# Mutating a minibinder against YwzG

The surface this binder covers on YwzG, a bacterial DNA-binding protein, is built mostly from helices. Leucines, valines and a tryptophan give it a largely hydrophobic character, while arginines add positive charge. A short loop and the target's N-terminal segment complete the site.

Target sequence: MPKPKNDVLQGTLTLLVLRALEAAGPLHGYAITSHIQRVSADLLRVEEGSLYPALHRMEDEGWLRSAWGTTEKNRQARFYSLTAEGRRQLGVERESWARLTKGVGRALRYT

The binder is a 72-residue protein with three helices, and its starting sequence is: SEEDEEIVRTILAIAIRALAFKSDMDEEERKEARRLILRMARVVERNKDLSPEFRKEATEYLEAIARALAEQ

Backbone model:
Amino acid sequence: MPKPKNDVLQGTLTLLVLRALEAAGPLHGYAITSHIQRVSADLLRVEEGSLYPALHRMEDEGWLRSAWGTTEKNRQARFYSLTAEGRRQLGVERESWARLTKGVGRALRYT
Amino acid sequence: SEEDEEIVRTILAIAIRALAFKSDMDEEERKEARRLILRMARVVERNKDLSPEFRKEATEYLEAIARALAEQ
Repeated sequence: MPKPKNDVLQGTLTLLVLRALEAAGPLHGYAITSHIQRVSADLLRVEEGSLYPALHRMEDEGWLRSAWGTTEKNRQARFYSLTAEGRRQLGVERESWARLTKGVGRALRYT
Repeated sequence: SEEDEEIVRTILAIAIRALAFKSDMDEEERKEARRLILRMARVVERNKDLSPEFRKEATEYLEAIARALAEQ
């Protein structure tokens, strides 16, 4: 209960993955979480145990595609990239955030 | 209250998304986002219906996000 950021972070996981893959994809799972943590100065920490169910759902939605590839340590890993539908979904999320931000900004000016 | 906590979750979602979109913003947009997030932090800080621990944790997190938006 006293950890409100954990619940919100889980609820925004789809957006975080879409943005990471837009910026730096294709990425395997560890690279996705590492990217999110790095660009956020560790303020956005995503556990791998939460990540893979989200990746599965996003692939089922058609937002991601994946393929086997070889990491720089010569190990096999699944690499994820955005589909055209994934890029469109990221646009939807961006617009939704912009509208919400505008509404909150307006409300706070009257307080 | 449950309603007040949900408002804070919405505030946190806005701030987290600002970090996700930081590189899409120019300097002025980042300053605007930072100002909004600090105003949201004030709202949380002043809400005495929230438990002290919840208030402190959320306020500090919002302030950290605002600092991260100001950095290049």

At the outset, binder helix 1 makes most of the contacts, including salt bridges from Asp24 to the target's Arg19 and Arg94. Helix 2 lies against the target's C-terminal helix, and helix 3 reaches the N-terminal segment and the loop around target Leu43.

Every structure and binding outcome here is a prediction from a modelled interface, with nothing measured. Each step makes one mutation in the incumbent, the best design so far.

## Step 1: Ile14→Met

Binder Ile14, in helix 1, rests against target Leu100 and Val104, and its backbone hydrogen-bonds to target Trp97. Predicted binding by the Ile14→Met variant trails that of the incumbent.

Methionine touches Trp97 and Leu100 but loses Val104 and the hydrogen bond. Gains elsewhere, including a salt bridge from binder Arg9 to target Asp7, do not compensate. Branched isoleucine probably fills this spot better than a flexible chain.

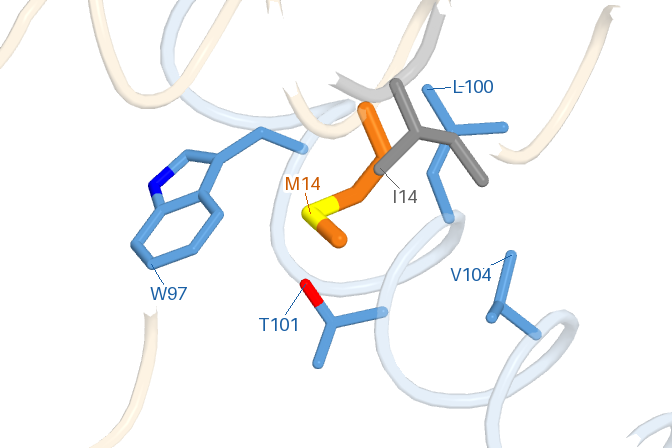
Ile14→Met, with the old side chain in gray, the new one in orange, and target Trp97, Leu100, Thr101 and Val104 in blue. In every panel, a dashed line is a polar contact in that particular model; a bond that most other predictions lack is treated as absent in the text.

## Step 2: Glu53→Ile

In helix 3, binder Glu53 lies against target Pro2. For the binder carrying Glu53→Ile, the modelled association is strongly disfavored relative to the incumbent.

The variant has no reliable placement on the target, so contacts cannot explain the loss. Isoleucine may be a poor substitute for a charged, helix-friendly residue at the edge of the interface.

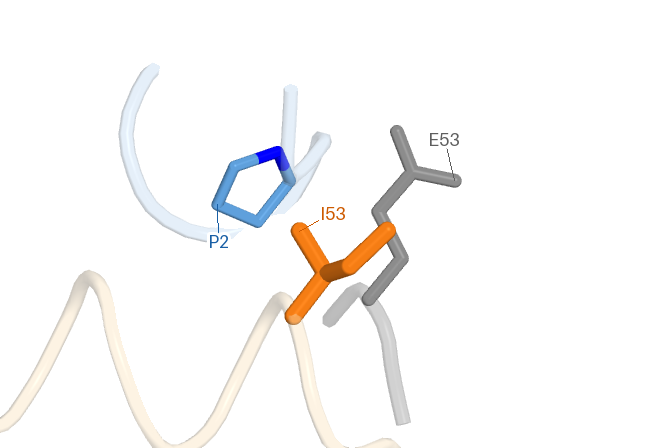
Glu53→Ile beside target Pro2.

## Step 3: Arg17→Val

Binder Arg17, in helix 1, contacts target Leu15 and Trp97. Arg17→Val pushes predicted binding sharply upward, and this variant becomes the incumbent.

Valine keeps both partners. Binder Ala13 now meets Trp97, and Ile14 packs against Trp97 and target Thr101. In exchange, Ile14 loses its backbone hydrogen bond, and binder Phe21 loses target Leu90 and Trp97. Arginine had no salt bridge here, so a compact hydrophobic residue likely avoids the cost of burying a charge while letting the helix settle against the tryptophan.

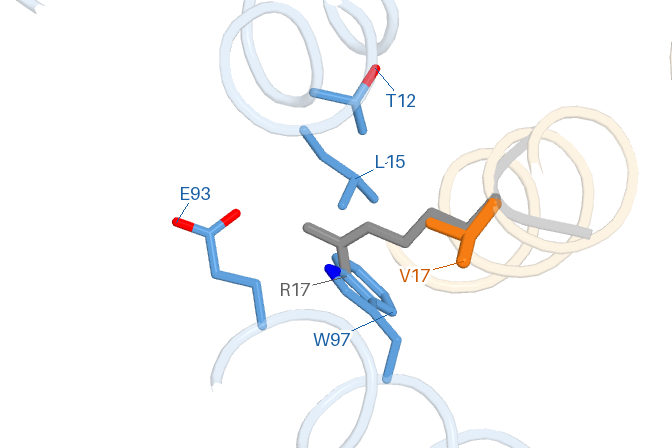
Arg17→Val among target Thr12, Leu15, Glu93 and Trp97.

## Step 4: Ala20→Met

One turn further along helix 1, binder Ala20 hydrogen-bonds through its backbone to target Arg19. For Ala20→Met, computed binding is lower.

Methionine keeps that bond and reaches target Leu16, Arg19, Ile36 and Val39, but the neighbouring binder Leu19 loses target Leu43 and Leu44. The longer side chain may gain its contacts by disturbing packing that matters more.

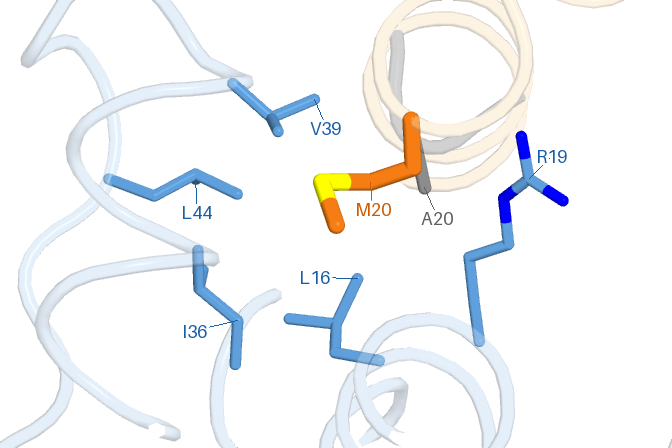
Ala20→Met with target Leu16, Arg19, Ile36, Val39 and Leu44.

## Step 5: Ile16→Trp

Binder Ile16 sits in helix 1 among target Val8, Leu9 and Leu44. Binding by the Ile16→Trp variant is predicted to fall far short of the incumbent's.

No dependable bound arrangement emerges. Both residues are hydrophobic, so shape is the likely problem: tryptophan's rigid double ring may not fit the space isoleucine occupies.

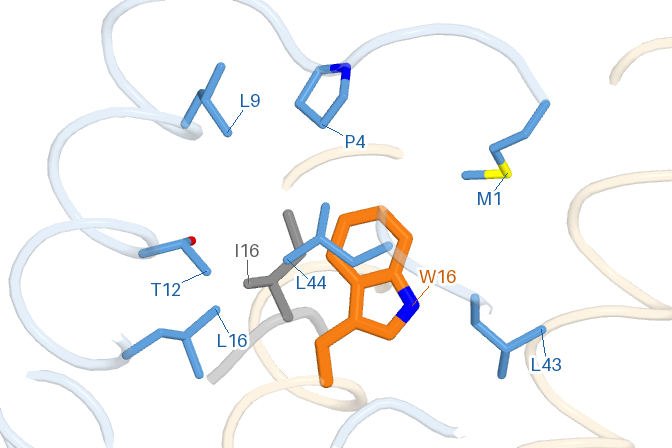
Ile16→Trp with target residues including Pro4, Leu9, Thr12, Leu16 and Leu44.

## Step 6: Ala20→Leu

Leucine now replaces binder Ala20, whose backbone bonds to target Arg19. Modelled in complex with the target, the Ala20→Leu variant appears to be a much weaker binder.

The bond survives and leucine touches target Leu16, but binder Arg9, Leu12 and Ile16 all lose target Val8. New contacts from helices 2 and 3 do not make up for this. As with methionine, extra bulk here seems to shift how helix 1 sits.

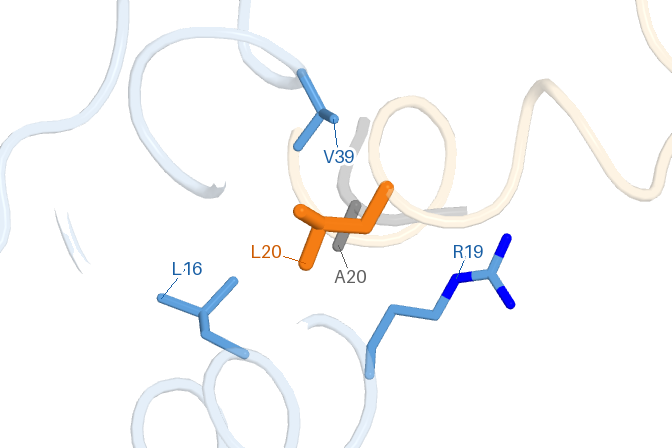
Ala20→Leu near target Leu16, Arg19 and Val39.

## Step 7: Arg39→Lys

Binder Arg39, in helix 2, leans on target Leu108 and lies near target Arg109, another positive charge. With Arg39→Lys, the predicted association is heavily disfavored relative to the incumbent.

The variant's position on the target is uncertain. Lysine retains both the charge and a long side chain, and the contacts offer no explanation for so large a drop.

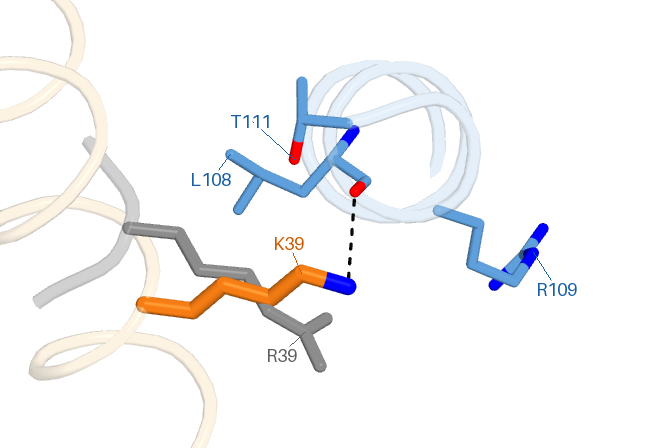
Arg39→Lys with target Leu108, Arg109 and Thr111.

## Step 8: Ala64→Gly

The methyl group of binder Ala64, in helix 3, sits against target Leu43. Ala64→Gly drives expected binding steeply downward.

Glycine only grazes Leu43. Removing the methyl group takes away hydrophobic packing and probably also loosens the helix, since glycine gives a backbone much more freedom.

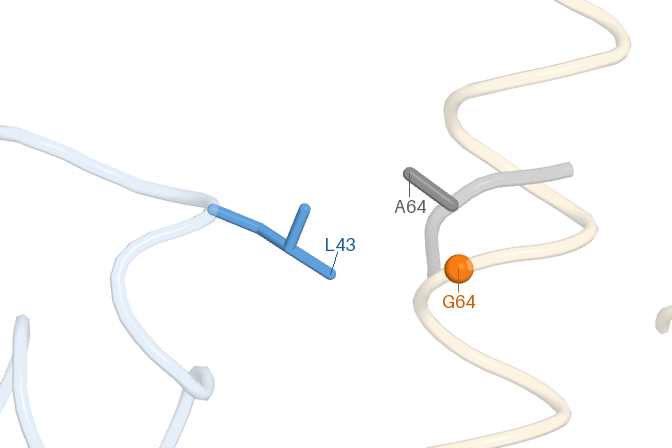
Ala64→Gly beside target Leu43.

## Step 9: Arg39→Gly

This mutation removes the side chain of binder Arg39, which contacts target Leu108 close to Arg109. For Arg39→Gly, predicted binding holds about steady, and the incumbent stays.

Glycine makes almost no contact with Leu108. That packing may be worth little, or its loss may be offset by relief from charge repulsion. Either way, the lysine result does not appear to reflect a need for arginine.

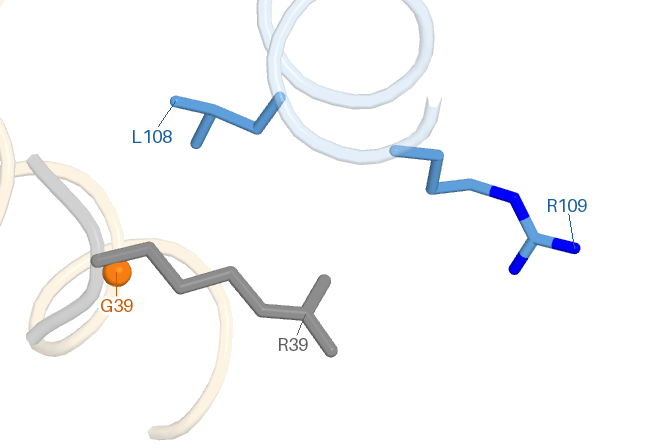
Arg39→Gly next to target Leu108 and Arg109.

## Step 10: Leu19→Gln

Binder Leu19, in helix 1, nestles against target Ser40, Leu43 and Leu44. Computed binding by the Leu19→Gln variant lags far behind the incumbent's.

The model yields no convincing complex. Glutamine is close to leucine in size, but its amide needs hydrogen-bond partners, so it probably makes a poor neighbour for the target's leucine side chains.

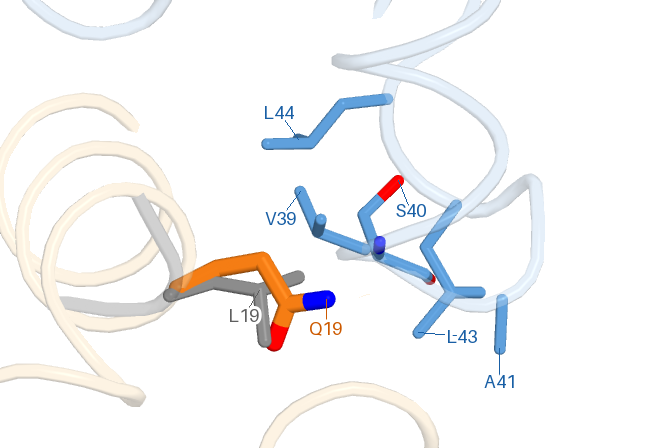
Leu19→Gln, laid onto the incumbent's pose, with target Val39, Ser40, Ala41, Leu43 and Leu44.

## Step 11: Arg39→Phe

An aromatic ring takes the place of binder Arg39, beside target Leu108 and Arg109. In the modelled complex, the Arg39→Phe variant seems about as good a binder as the incumbent, and it is not carried forward.

Phenylalanine touches target Leu108 and Tyr110, and binder Glu32 and Leu36 also engage Tyr110, while binder Met40 loses target Val104. Since glycine does equally well, the added contacts near the target's C-terminus seem to bring little net benefit.

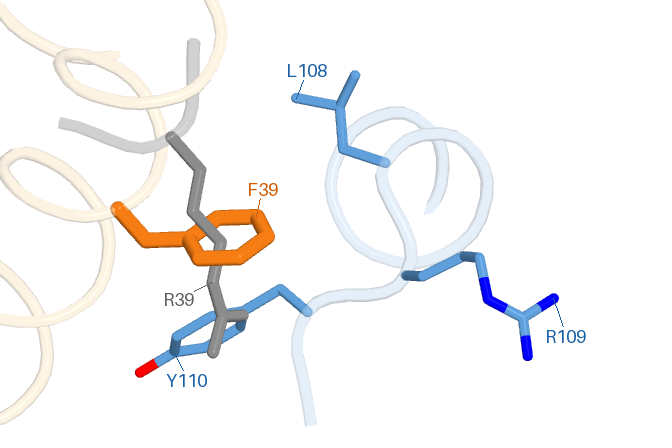
Arg39→Phe with target Leu108, Arg109 and Tyr110.

## Step 12: Leu19→Thr

Threonine replaces binder Leu19 where it meets target Ser40, Leu43 and Leu44. For the binder carrying Leu19→Thr, association is predicted to be far less favorable than for the incumbent.

This variant cannot be placed with confidence. Threonine is shorter, more polar and less suited to a helix. Together with glutamine, it suggests that this position needs hydrophobic bulk.

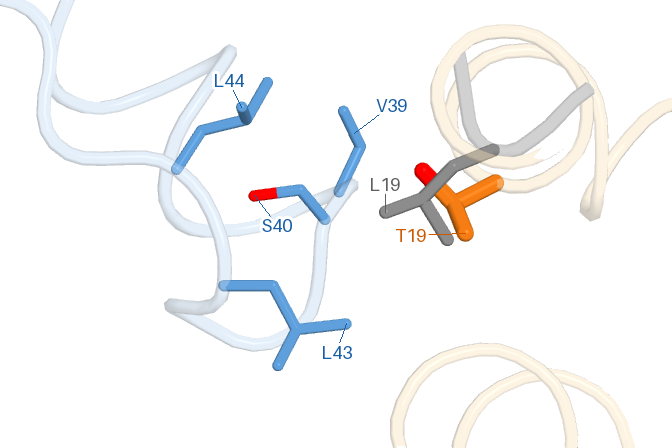
Leu19→Thr among target Val39, Ser40, Leu43 and Leu44.

## Step 13: Ile65→Arg

Binder Ile65, in helix 3, only brushes target Leu43. Ile65→Arg sends modelled binding far downward.

There is no trustworthy bound structure, and so faint a contact hardly explains the loss. Isoleucine may help hold the binder's own helices together, or arginine's charge may be unwelcome near the hydrophobic loop.

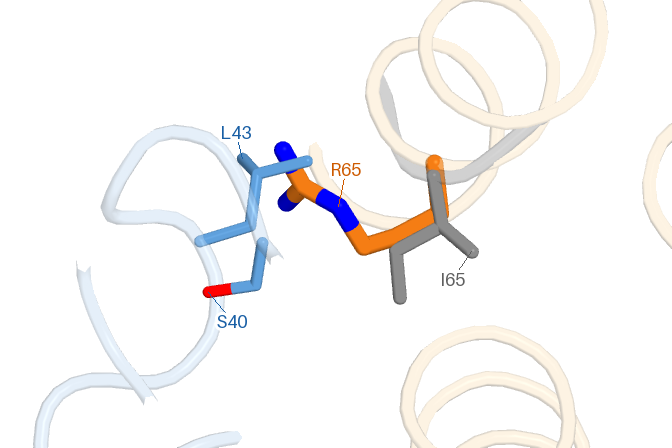
Ile65→Arg, superimposed on the incumbent's pose, with target Ser40 and Leu43.

## Step 14: Phe54→Leu

Binder Phe54, also in helix 3, lies against target Pro2 and Pro4. For Phe54→Leu, expected binding is essentially level, so phenylalanine stays.

Leucine holds on to Pro4 alone. Elsewhere, binder Phe21 regains target Leu90 and binder Val43 meets target Leu108. A smaller hydrophobic residue seems sufficient here, though those gains could mask a small loss.

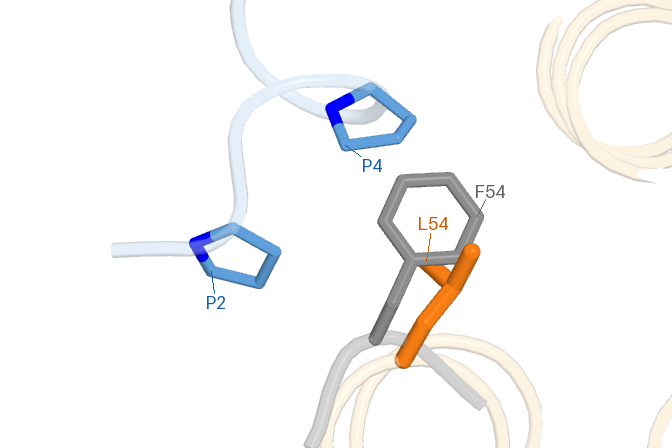
Phe54→Leu beside target Pro2 and Pro4.

## Step 15: Ile11→Phe

Binder Ile11, in helix 1, has no consistent contact with the target. Predicted binding by the Ile11→Phe variant surpasses that of the incumbent, and the mutation is carried forward alongside Arg17→Val.

The ring reaches target Val104 and Leu108. Binder Met40 switches from Val104 to Leu108, and binder Leu19 loses target Leu44. Phenylalanine probably spans a gap that isoleucine cannot, extending the hydrophobic interface along the target's C-terminal helix.

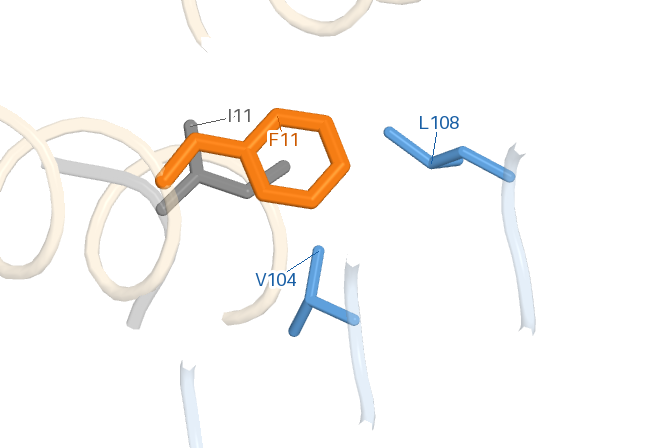
Ile11→Phe with target Val104 and Leu108.

## Step 16: Ala20→Gly

This mutation strips the methyl group from binder Ala20, the backbone partner of target Arg19. Modelled with the target, the Ala20→Gly variant looks like a far weaker binder.

No well-defined complex results. Glycine could in principle make the same backbone bond, so a less stable helix or an unfilled space is the likelier cause. With methionine and leucine also losing, alanine appears to balance small size with helix stability.

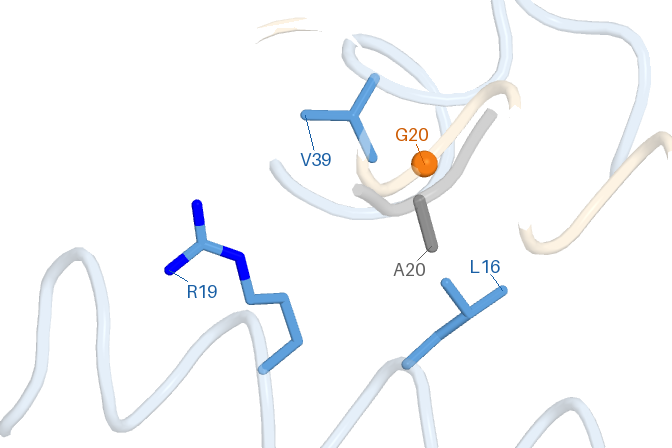
Ala20→Gly near target Leu16, Arg19 and Val39.

## Step 17: Ala13→Ser

Binder Ala13, in helix 1, touches target Trp97. With Ala13→Ser, the computed association is on par with the incumbent, which is retained.

Serine keeps the Trp97 contact and adds no hydrogen bond to the target. It is probably small enough to fit much as alanine does.

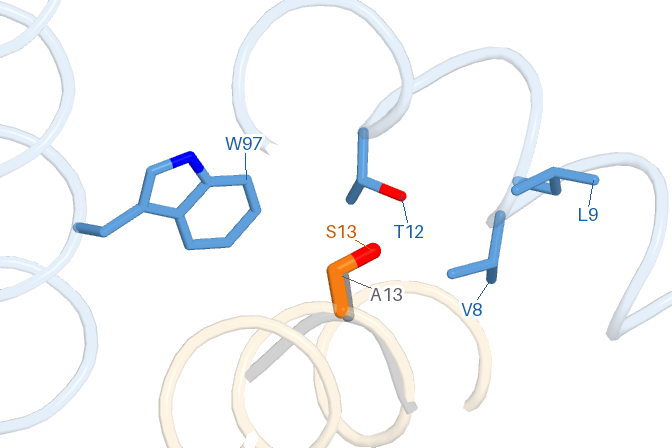
Ala13→Ser among target Val8, Leu9, Thr12 and Trp97.

## Step 18: Thr10→Ile

Binder Thr10, in helix 1, rests on target Leu100. Thr10→Ile leaves predicted binding basically where it is, and threonine stays.

Isoleucine touches the same leucine and finds no new partner. Both side chains branch close to the backbone, so they may offer the target a similar shape.

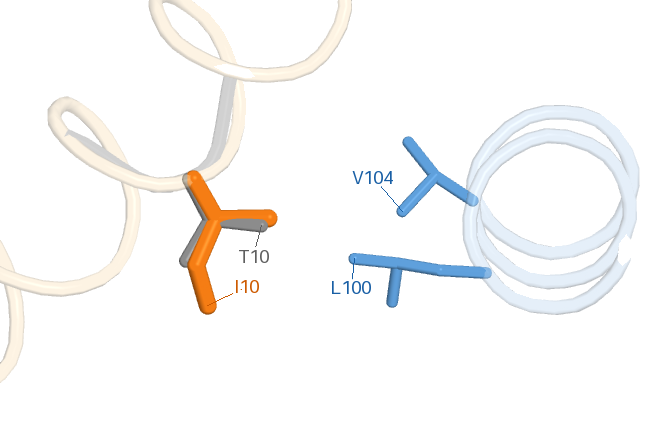
Thr10→Ile with target Leu100 and Val104.

## The resulting design: Ile11→Phe and Arg17→Val

The best design overall carries Ile11→Phe and Arg17→Val, both in helix 1. It is predicted to bind far better than the starting design, and its interface is modelled with confidence.

Final sequence: SEEDEEIVRTFLAIAIVALAFKSDMDEEERKEARRLILRMARVVERNKDLSPEFRKEATEYLEAIARALAEQ

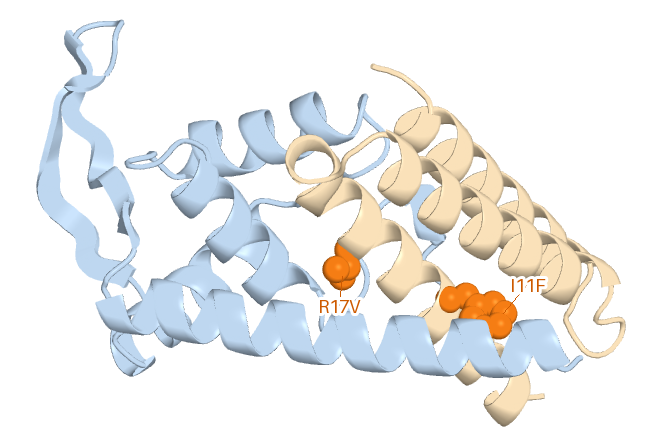
The final complex, with the target in pale blue, the binder in pale orange, and the side chains from Ile11→Phe and Arg17→Val as orange spheres.

## What YwzG wants from a binder

The predictions favor a closely fitted hydrophobic face on binder helix 1. That means a compact valine at position 17 against target Leu15 and Trp97, a phenylalanine at 11 reaching target Val104 and Leu108, isoleucines at 14 and 16, and a leucine at 19. Alanine is preferred at binder position 20, beside target Arg19, and at 64, against target Leu43.

Polar contacts accompany this packing. Binder Ser23 hydrogen-bonds to target Arg19, binder Asp24 pairs with target Arg19 and Arg94, and binder Tyr61 bonds to the backbone of target Leu43, although no mutation tests their worth.

Binder positions 10, 13 and 54 accept the modest changes tried, and position 39 accepts glycine or phenylalanine but, for unclear reasons, not lysine. The predictions argue against methionine at 14, extra bulk at 16 or 20, arginine at 17 or 65, polar residues at 19, glycine at 20 or 64, and isoleucine at 53. Above all, they favor hydrophobic side chains sized to the space the target offers.